Designing a nanobody against an XRE family transcriptional regulator

The target is an XRE family transcriptional regulator from Morganellaceae, or possibly one domain of it: MQSSDRLRIEREKLGLTQIEIAKTCGVSYRTYCDYEAGKTEPKASFFAQLDEMGADVLFILTGQYSAKSNISVEEQKLIENYRAMSEESRLNMQAVGNVFAQSTSGKRIKNG

The starting nanobody, numbered sequentially along its chain, is: QVQLVESGGGMVQPGGSLRLSCAASGFEVSYFLMSWVRRAPGKGPEWVSYIIGKGGIIDYADSVKGRFTISRDNAKNTLYLQMNSLKPEDTALYYCARRVIRDGDGIYDIWGQGTQVTVSS

A model of the two together, with the target as the first chain:
């Protein structure tokens, strides 16, 4: 799978047609189609625009998903709340999280 | 189960304003391209505006640029359309819709029931 194929995949995840993404990024429809066909490579500024739109640019360029693409909306809310907490509250949340994660993943015999 | 519910429609005089809301349930609006589409009496659907997933990039139909503003509140999972300087030609049933790509085409796979906007002179 080439980067041009991954560009198509990310465009479709955004819900945009080729005409629409070309318009949003300020390139001609022909220019964008050439990008997805692998005929020409986009400039760095084009990838910056894709990142701003929420496309996974690391995946487009390398085939490896970025860490932020793997975070759910629920997880993002948890991270934002954690960052807004006091240091004392963060430590308490860490302790509680460790206990819950160990009891789920460990499958330990309780009382042992 | 996924659902979109529009509200905020009504009757207004030319030059007036309305704010439409679209409450989503069963999915997160920030993951999808979300659109406002309107259907005037006796006419086919007309795209009005969209907002792209997490990036929040926005576009408008030429007929509404400068008068309408789409926005989104991800915490409330709700889409908005602020309509200013309303004209009689804005009279329509306004829908919010979720868009996906199928075989290269933009397809609206989930629609609300619509909310009526009537601009009478």
């Amino acid at each position: 799978m080439q980067s041009s194929d991954r560009l198509r995949i990310e465009r479709e995840k955004l819900g945009l047609t080729q005409i629409e993404i070309a318009k949003t990024c300020g390139v001609s429809y022909r220019t964008y189609c050439d990008y997805e066909a692998g005929k020409t490579e986009p400039k760095a500024s084009f990838f910056a625009q894709l990142d701003e739109m929420g496309a996974d640019v690391l995946f487009i360029l390398t085939g490896q998903y970025s860490a932020k693409s793997n975070i759910s909306v629920e997880e993002q809310k948890l991270i934002e709340n954690y960052r807004a907490m006091s240091e004392e509250s963060r430590l308490n949340m860490q302790a509680v999280g460790n206990v819950f994660a160990q009891s789920t993943s460990g499958k330990r015999i309780k009382n042992g | 189960q996924v659902q979109l519910v529009e509200s905020g429609g009504g009757m207004v005089q030319p030059g007036g304003s309305l704010r439409l809301s679209c409450a989503a349930s069963g999915f997160e609006v920030s993951y999808f391209l979300m659109s406002w589409v309107r259907r005037a009496p006796g006419k086919g659907p007309e795209w009005v505006s969209y907002i792209i997933g997490k990036g929040g990039i926005i576009d408008y139909a030429d007929s509404v640029k400068g008068r309408f503003t789409i926005s989104r509140d991800n915490a409330k999972n709700t889409l908005y359309l602020q309509m200013n300087s309303l004209k009689p030609e804005d009279t329509a049933l306004y829908y919010c819709a979720r868009r996906v790509i199928r075989d290269g085409d933009g397809i609206y796979d989930i629609w609300g029931q619509g909310t009526q906007v009537t601009v009478s002179s």

Every structure and change in binding described here is predicted, not measured.

The first candidate changes the binder's tyrosine 31 to histidine, aspartate 59 to lysine, isoleucine 101 to aspartate and glycine 106 to aspartate. Predicted binding is far weaker than for the parent, the best design so far. In the parent, Asp59 forms a salt bridge with target Lys23, and Ile101 rests on target Glu12, Gly15, Leu16 and Thr17. The candidate has no reliable pose, but placing like charges beside target Lys23 and Glu12 plausibly hurts.

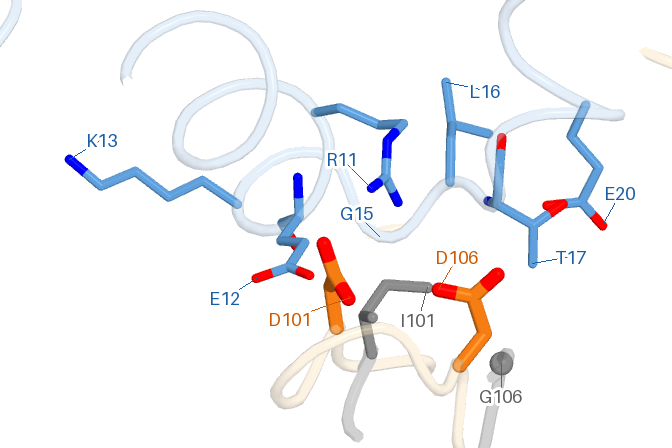
Isoleucine 101 and glycine 106 to aspartate, overlaid on the parent's pose near target Glu12 and Thr17, with old side chains gray, new ones orange and target residues blue. These views use one predicted model apiece and draw its polar contacts as dashes; the text counts only contacts that most of the models share.

Changing arginine 99 to lysine and isoleucine 101 to valine weakens predicted binding. The parent's Arg99 both hydrogen-bonds to the backbone of target Gly15 and forms a salt bridge with target Glu20. Both mutations are conservative, and without a dependable pose the contacts cannot explain the loss.

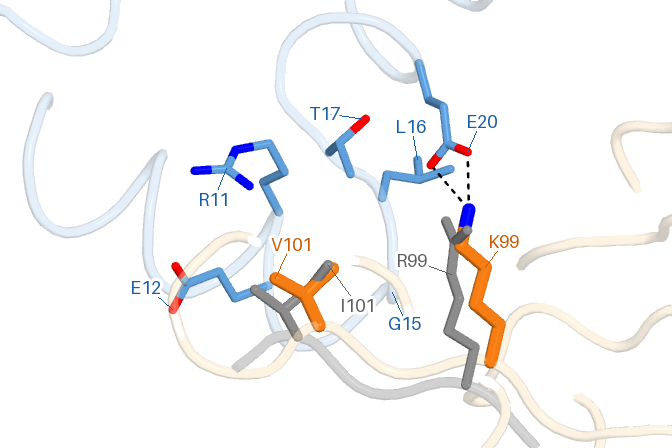
Isoleucine 101 to valine and arginine 99 to lysine, beside target Gly15, Leu16 and Glu20.

With arginine 99 to lysine and glycine 104 to asparagine, the predicted effect is strongly negative. Gly104 only grazes target Glu12 and Thr17, and the new contacts are uncertain. Suspicion falls on the recurring lysine, which keeps arginine's charge but lacks its broad hydrogen-bonding group.

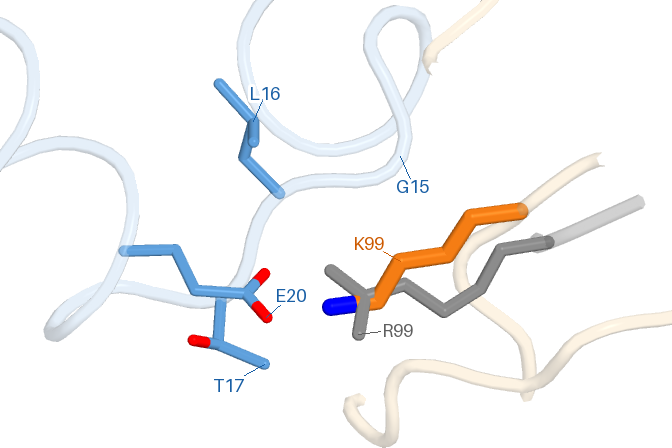
Arginine 99 to lysine, near target Gly15 and Glu20.

A candidate with tyrosine 31 to aspartate and leucine 33 to alanine is less likely to bind, by the model. Tyr31 lies against target Ser72 and Val73, bonding to the latter's backbone, while Leu33 covers target Gly15 and Leu16. No clear pose emerges, though alanine is probably too short to provide that cover.

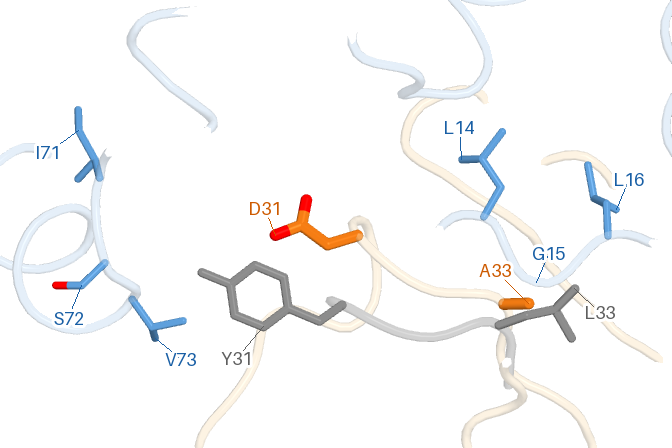
Leucine 33 to alanine and tyrosine 31 to aspartate, with target Leu16, Ser72 and Val73.

Next come glutamate 28 to tyrosine, tyrosine 50 to isoleucine, glycine 55 to aspartate and isoleucine 57 to leucine. Predicted binding is much weaker. In the parent, Glu28 meets target Val73, Tyr50 meets target Leu16 and Ile57 meets target Met53. Reshaping these contacts together may spoil the fit, but the candidate cannot be placed reliably.

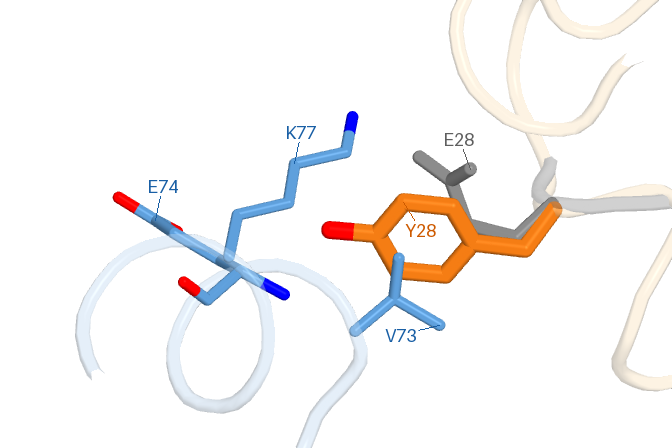
Glutamate 28 to tyrosine, overlaid on the parent's pose near target Val73, Glu74 and Lys77.

Mutating leucine 33 and isoleucine 101 to alanine has a negative predicted effect. Both original side chains press on target Gly15 and Leu16. The new pose is uncertain, but trimming both presumably leaves that patch less buried.

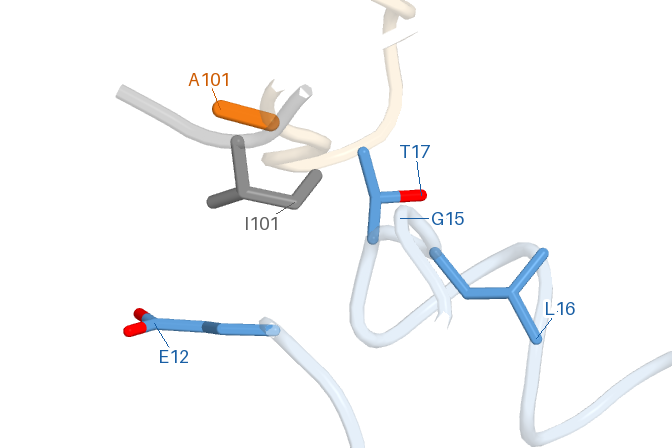
Isoleucine 101 to alanine, overlaid on the parent's pose near target Gly15 and Leu16.

Aspartate 59 to asparagine with arginine 99 to tyrosine makes binding far less likely, by the model. No trustworthy pose results. Neutral residues cannot keep the salt bridges to target Lys23 and Glu20, which suggests that at least one bridge matters.

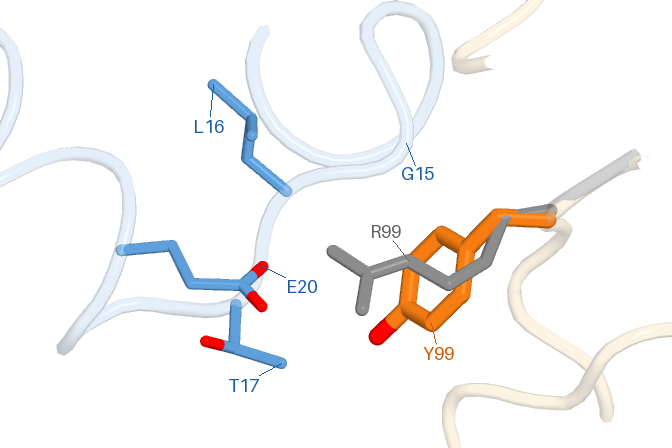
Arginine 99 to tyrosine, overlaid on the parent's pose near target Gly15 and Glu20.

For tyrosine 31 to leucine with glycine 104 to histidine, predicted binding is weaker, and the starting design remains the parent. The mutations remove the ring beside target Val73 and add one near target Glu12 and Thr17. With the pose unresolved, neither can be blamed alone.

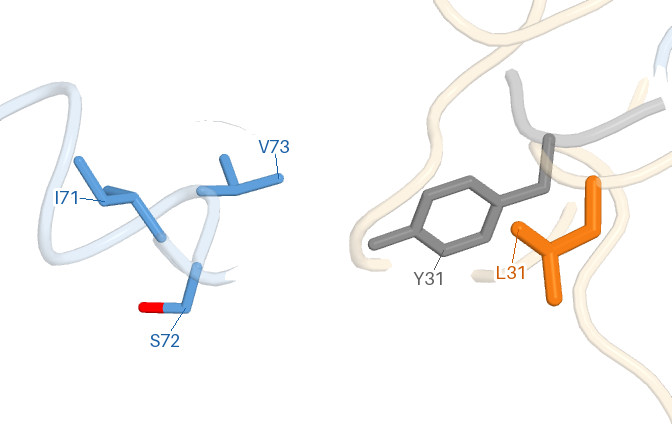
Tyrosine 31 to leucine, beside target Ile71, Ser72 and Val73.

Another candidate combines tyrosine 31 to leucine, isoleucine 52 to leucine, isoleucine 101 to valine and glycine 106 to valine. Predicted binding is stronger, and it becomes the parent. Leu31 gives up target Ser72 and Val73, so those contacts appear dispensable here. Leu52 keeps target Leu16 and Met53 and also reaches Leu14, while Val106 only brushes target Thr17. Val101 still covers target Gly15 and Leu16 and gains a backbone hydrogen bond with target Glu12, as do the binder's Asp103 and Gly104. A better-seated CDR3 loop may explain the gain, though no mutation is isolated.

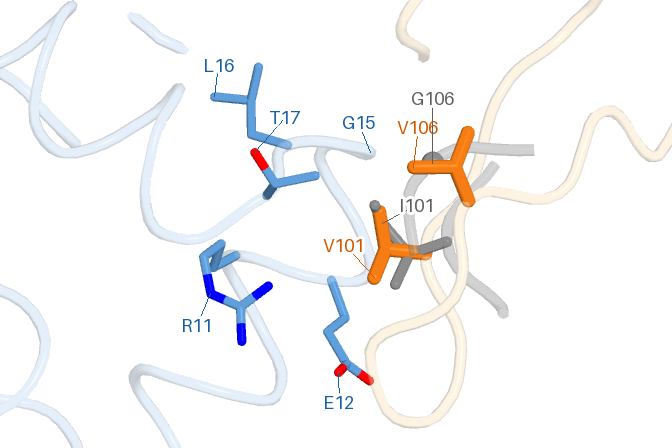
Isoleucine 101 and glycine 106 to valine, near target Glu12, Leu16 and Thr17.

Lysine 54 to tryptophan with valine 100 to threonine leaves predicted binding about the same. Trp54 replaces a like-charge encounter with target Lys68 by packing against it, and Thr100 adds a hydrogen bond to the backbone of target Glu12. The contacts look favorable and do not explain the lack of gain. Neither mutation is kept.

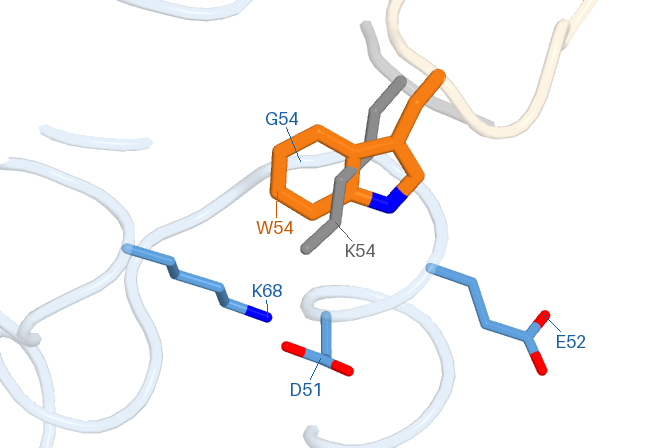
Lysine 54 to tryptophan, near target Glu52 and Lys68.

The predicted effect of glycine 55 to serine with glycine 104 to asparagine is positive, and both pass into the parent. Where Gly55 only skimmed target Glu52, Ser55 rests on target Met53 and bonds to its backbone. Asn104 trades glycine's bond to target Glu12 for packing on target Thr17 and Gln18 and a bond to the Gln18 backbone. These small polar side chains seem to suit exposed backbone, although Val101 loses its packing on target Glu12.

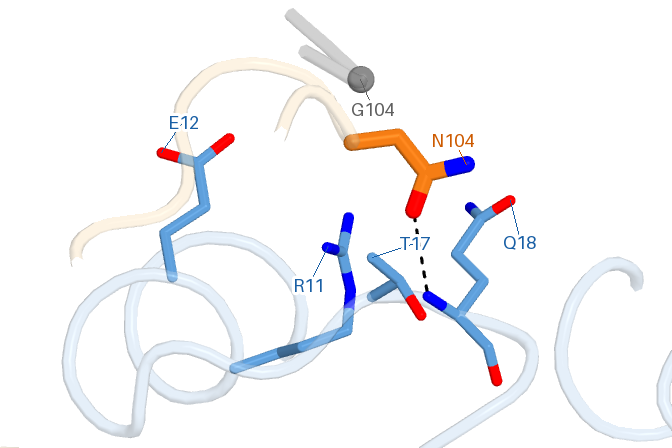
Glycine 104 to asparagine, beside target Thr17 and Gln18.

Glutamate 28 to glutamine, leucine 33 to threonine, aspartate 103 to serine and asparagine 104 to histidine together weaken predicted binding. Thr33 exchanges packing on target Gly15 and Leu16 for a bond to the backbone of target Leu14. Ser103 removes a like charge near target Glu12 but loses the hydrogen bond there, and His104 scarcely reaches target Arg11 and Gln18. The lost contacts probably outweigh the gains.

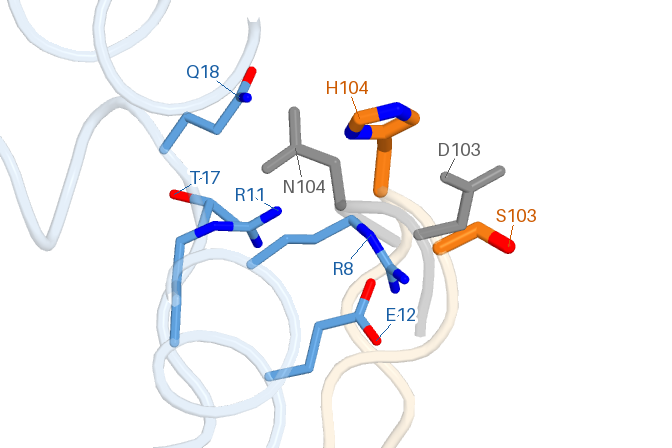
Asparagine 104 to histidine and aspartate 103 to serine, near target Arg11, Glu12 and Gln18.

With glutamate 28 to threonine, tyrosine 50 to alanine, valine 101 to threonine and asparagine 104 to proline, the model finds binding far less likely. It offers no dependable pose. Alanine removes the ring lying on target Leu16 and Glu20, Thr101 brings a hydroxyl to a largely nonpolar contact, and proline may distort the loop. Any of these could contribute.

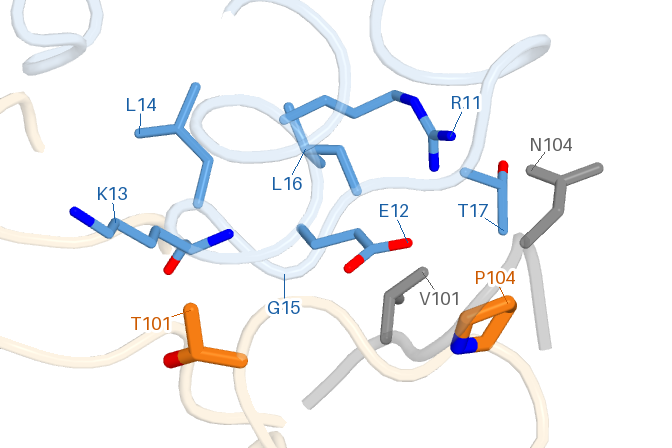
Asparagine 104 to proline and valine 101 to threonine, overlaid on the parent's pose near target Glu12, Leu16 and Thr17.

A candidate carrying glutamate 28 to threonine, valine 29 to phenylalanine, valine 101 to isoleucine and asparagine 104 to aspartate has a roughly neutral predicted effect, so the parent stays. Binder positions 28 and 29 make no lasting contact before or after, and Ile101 still covers target Gly15 and Leu16. Asp104 forms salt bridges with target Arg8 and Arg11, but leaves Gln18 and sits near the like-charged Glu12, to which the binder's Asp103 no longer bonds. Gains and losses may cancel.

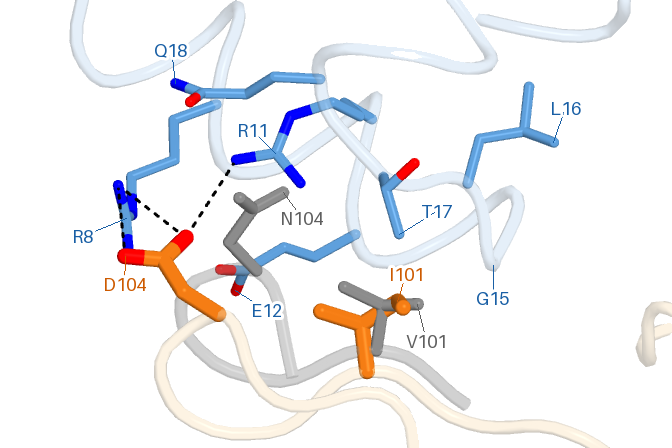
Valine 101 to isoleucine and asparagine 104 to aspartate, near target Arg8, Arg11, Glu12 and Leu16.

Isoleucine 58 to threonine with arginine 102 to proline strengthens predicted binding, giving a new parent. Binder position 58 has no stable contact either way, and position 102 still only grazes target Glu12, though Val101 regains its packing there. Direct contacts explain little. Proline might steady the loop, but its effect is not separated from threonine's.

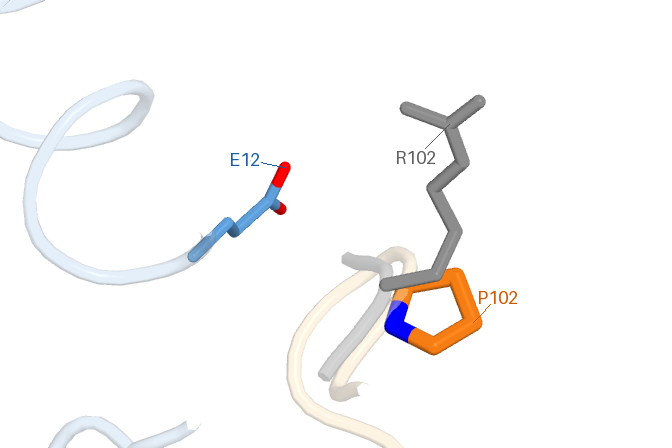
Arginine 102 to proline, beside target Glu12.

After lysine 54 to arginine and arginine 99 to lysine, predicted binding is far weaker, and both are discarded. Arg54 gains a salt bridge with target Glu10 and a bond to the backbone of target Gly54, while Lys99 keeps the links to target Gly15 and Glu20. Leu33 loses its contact with target Leu14, which hardly explains so large a drop. Every candidate that replaces Arg99 fares worse, although none changes it alone.

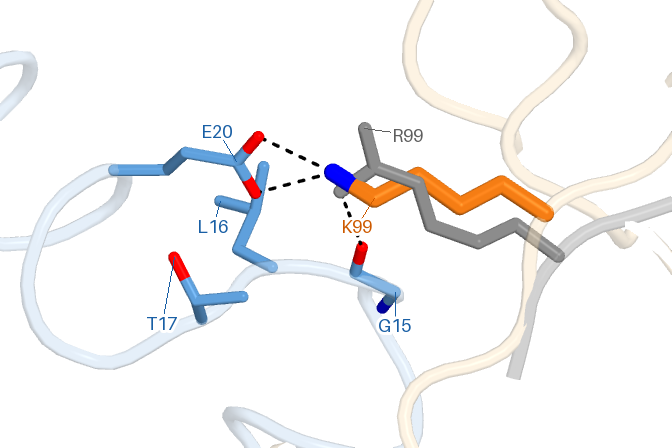
Arginine 99 to lysine, with target Gly15, Thr17 and Glu20.

The best design overall carries Leu31, Leu52, Ser55, Thr58, Val101, Pro102, Asn104 and Val106. Its predicted binding is far stronger than the starting design's, with moderate confidence in the modelled interface. Its sequence is: QVQLVESGGGMVQPGGSLRLSCAASGFEVSLFLMSWVRRAPGKGPEWVSYILGKSGITDYADSVKGRFTISRDNAKNTLYLQMNSLKPEDTALYYCARRVVPDNDVIYDIWGQGTQVTVSS

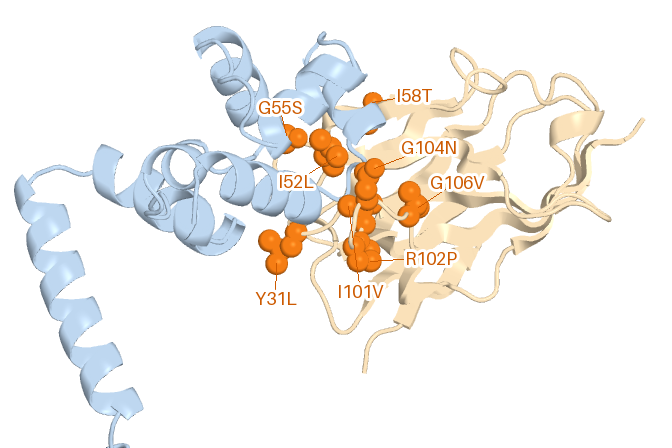
The final complex, with the target pale blue, the binder pale orange and side chains that differ from the start as orange spheres.

The predictions favor a binder that covers target Leu14, Gly15, Leu16 and Met53 with hydrophobic side chains, here Leu33, Tyr50, Leu52, Ile57 and Val101, with isoleucine also tolerated at 101. Beside this patch they favor complementary charges: the binder's Arg99 for target Glu20 and its Asp59 for target Lys23. Small polar residues complete the modelled interface, with Ser55 bonding to target Met53 and Asn104 to target Arg11 and Gln18, while the backbone of Asp103 holds target Glu12.

The predictions disfavor replacing Arg99, even with lysine, removing the negative charge at binder position 59, putting alanine or polar residues at 33 or 101, losing the ring at 50, and placing histidine or proline at 104. Because every candidate combines mutations, each of these preferences remains an inference.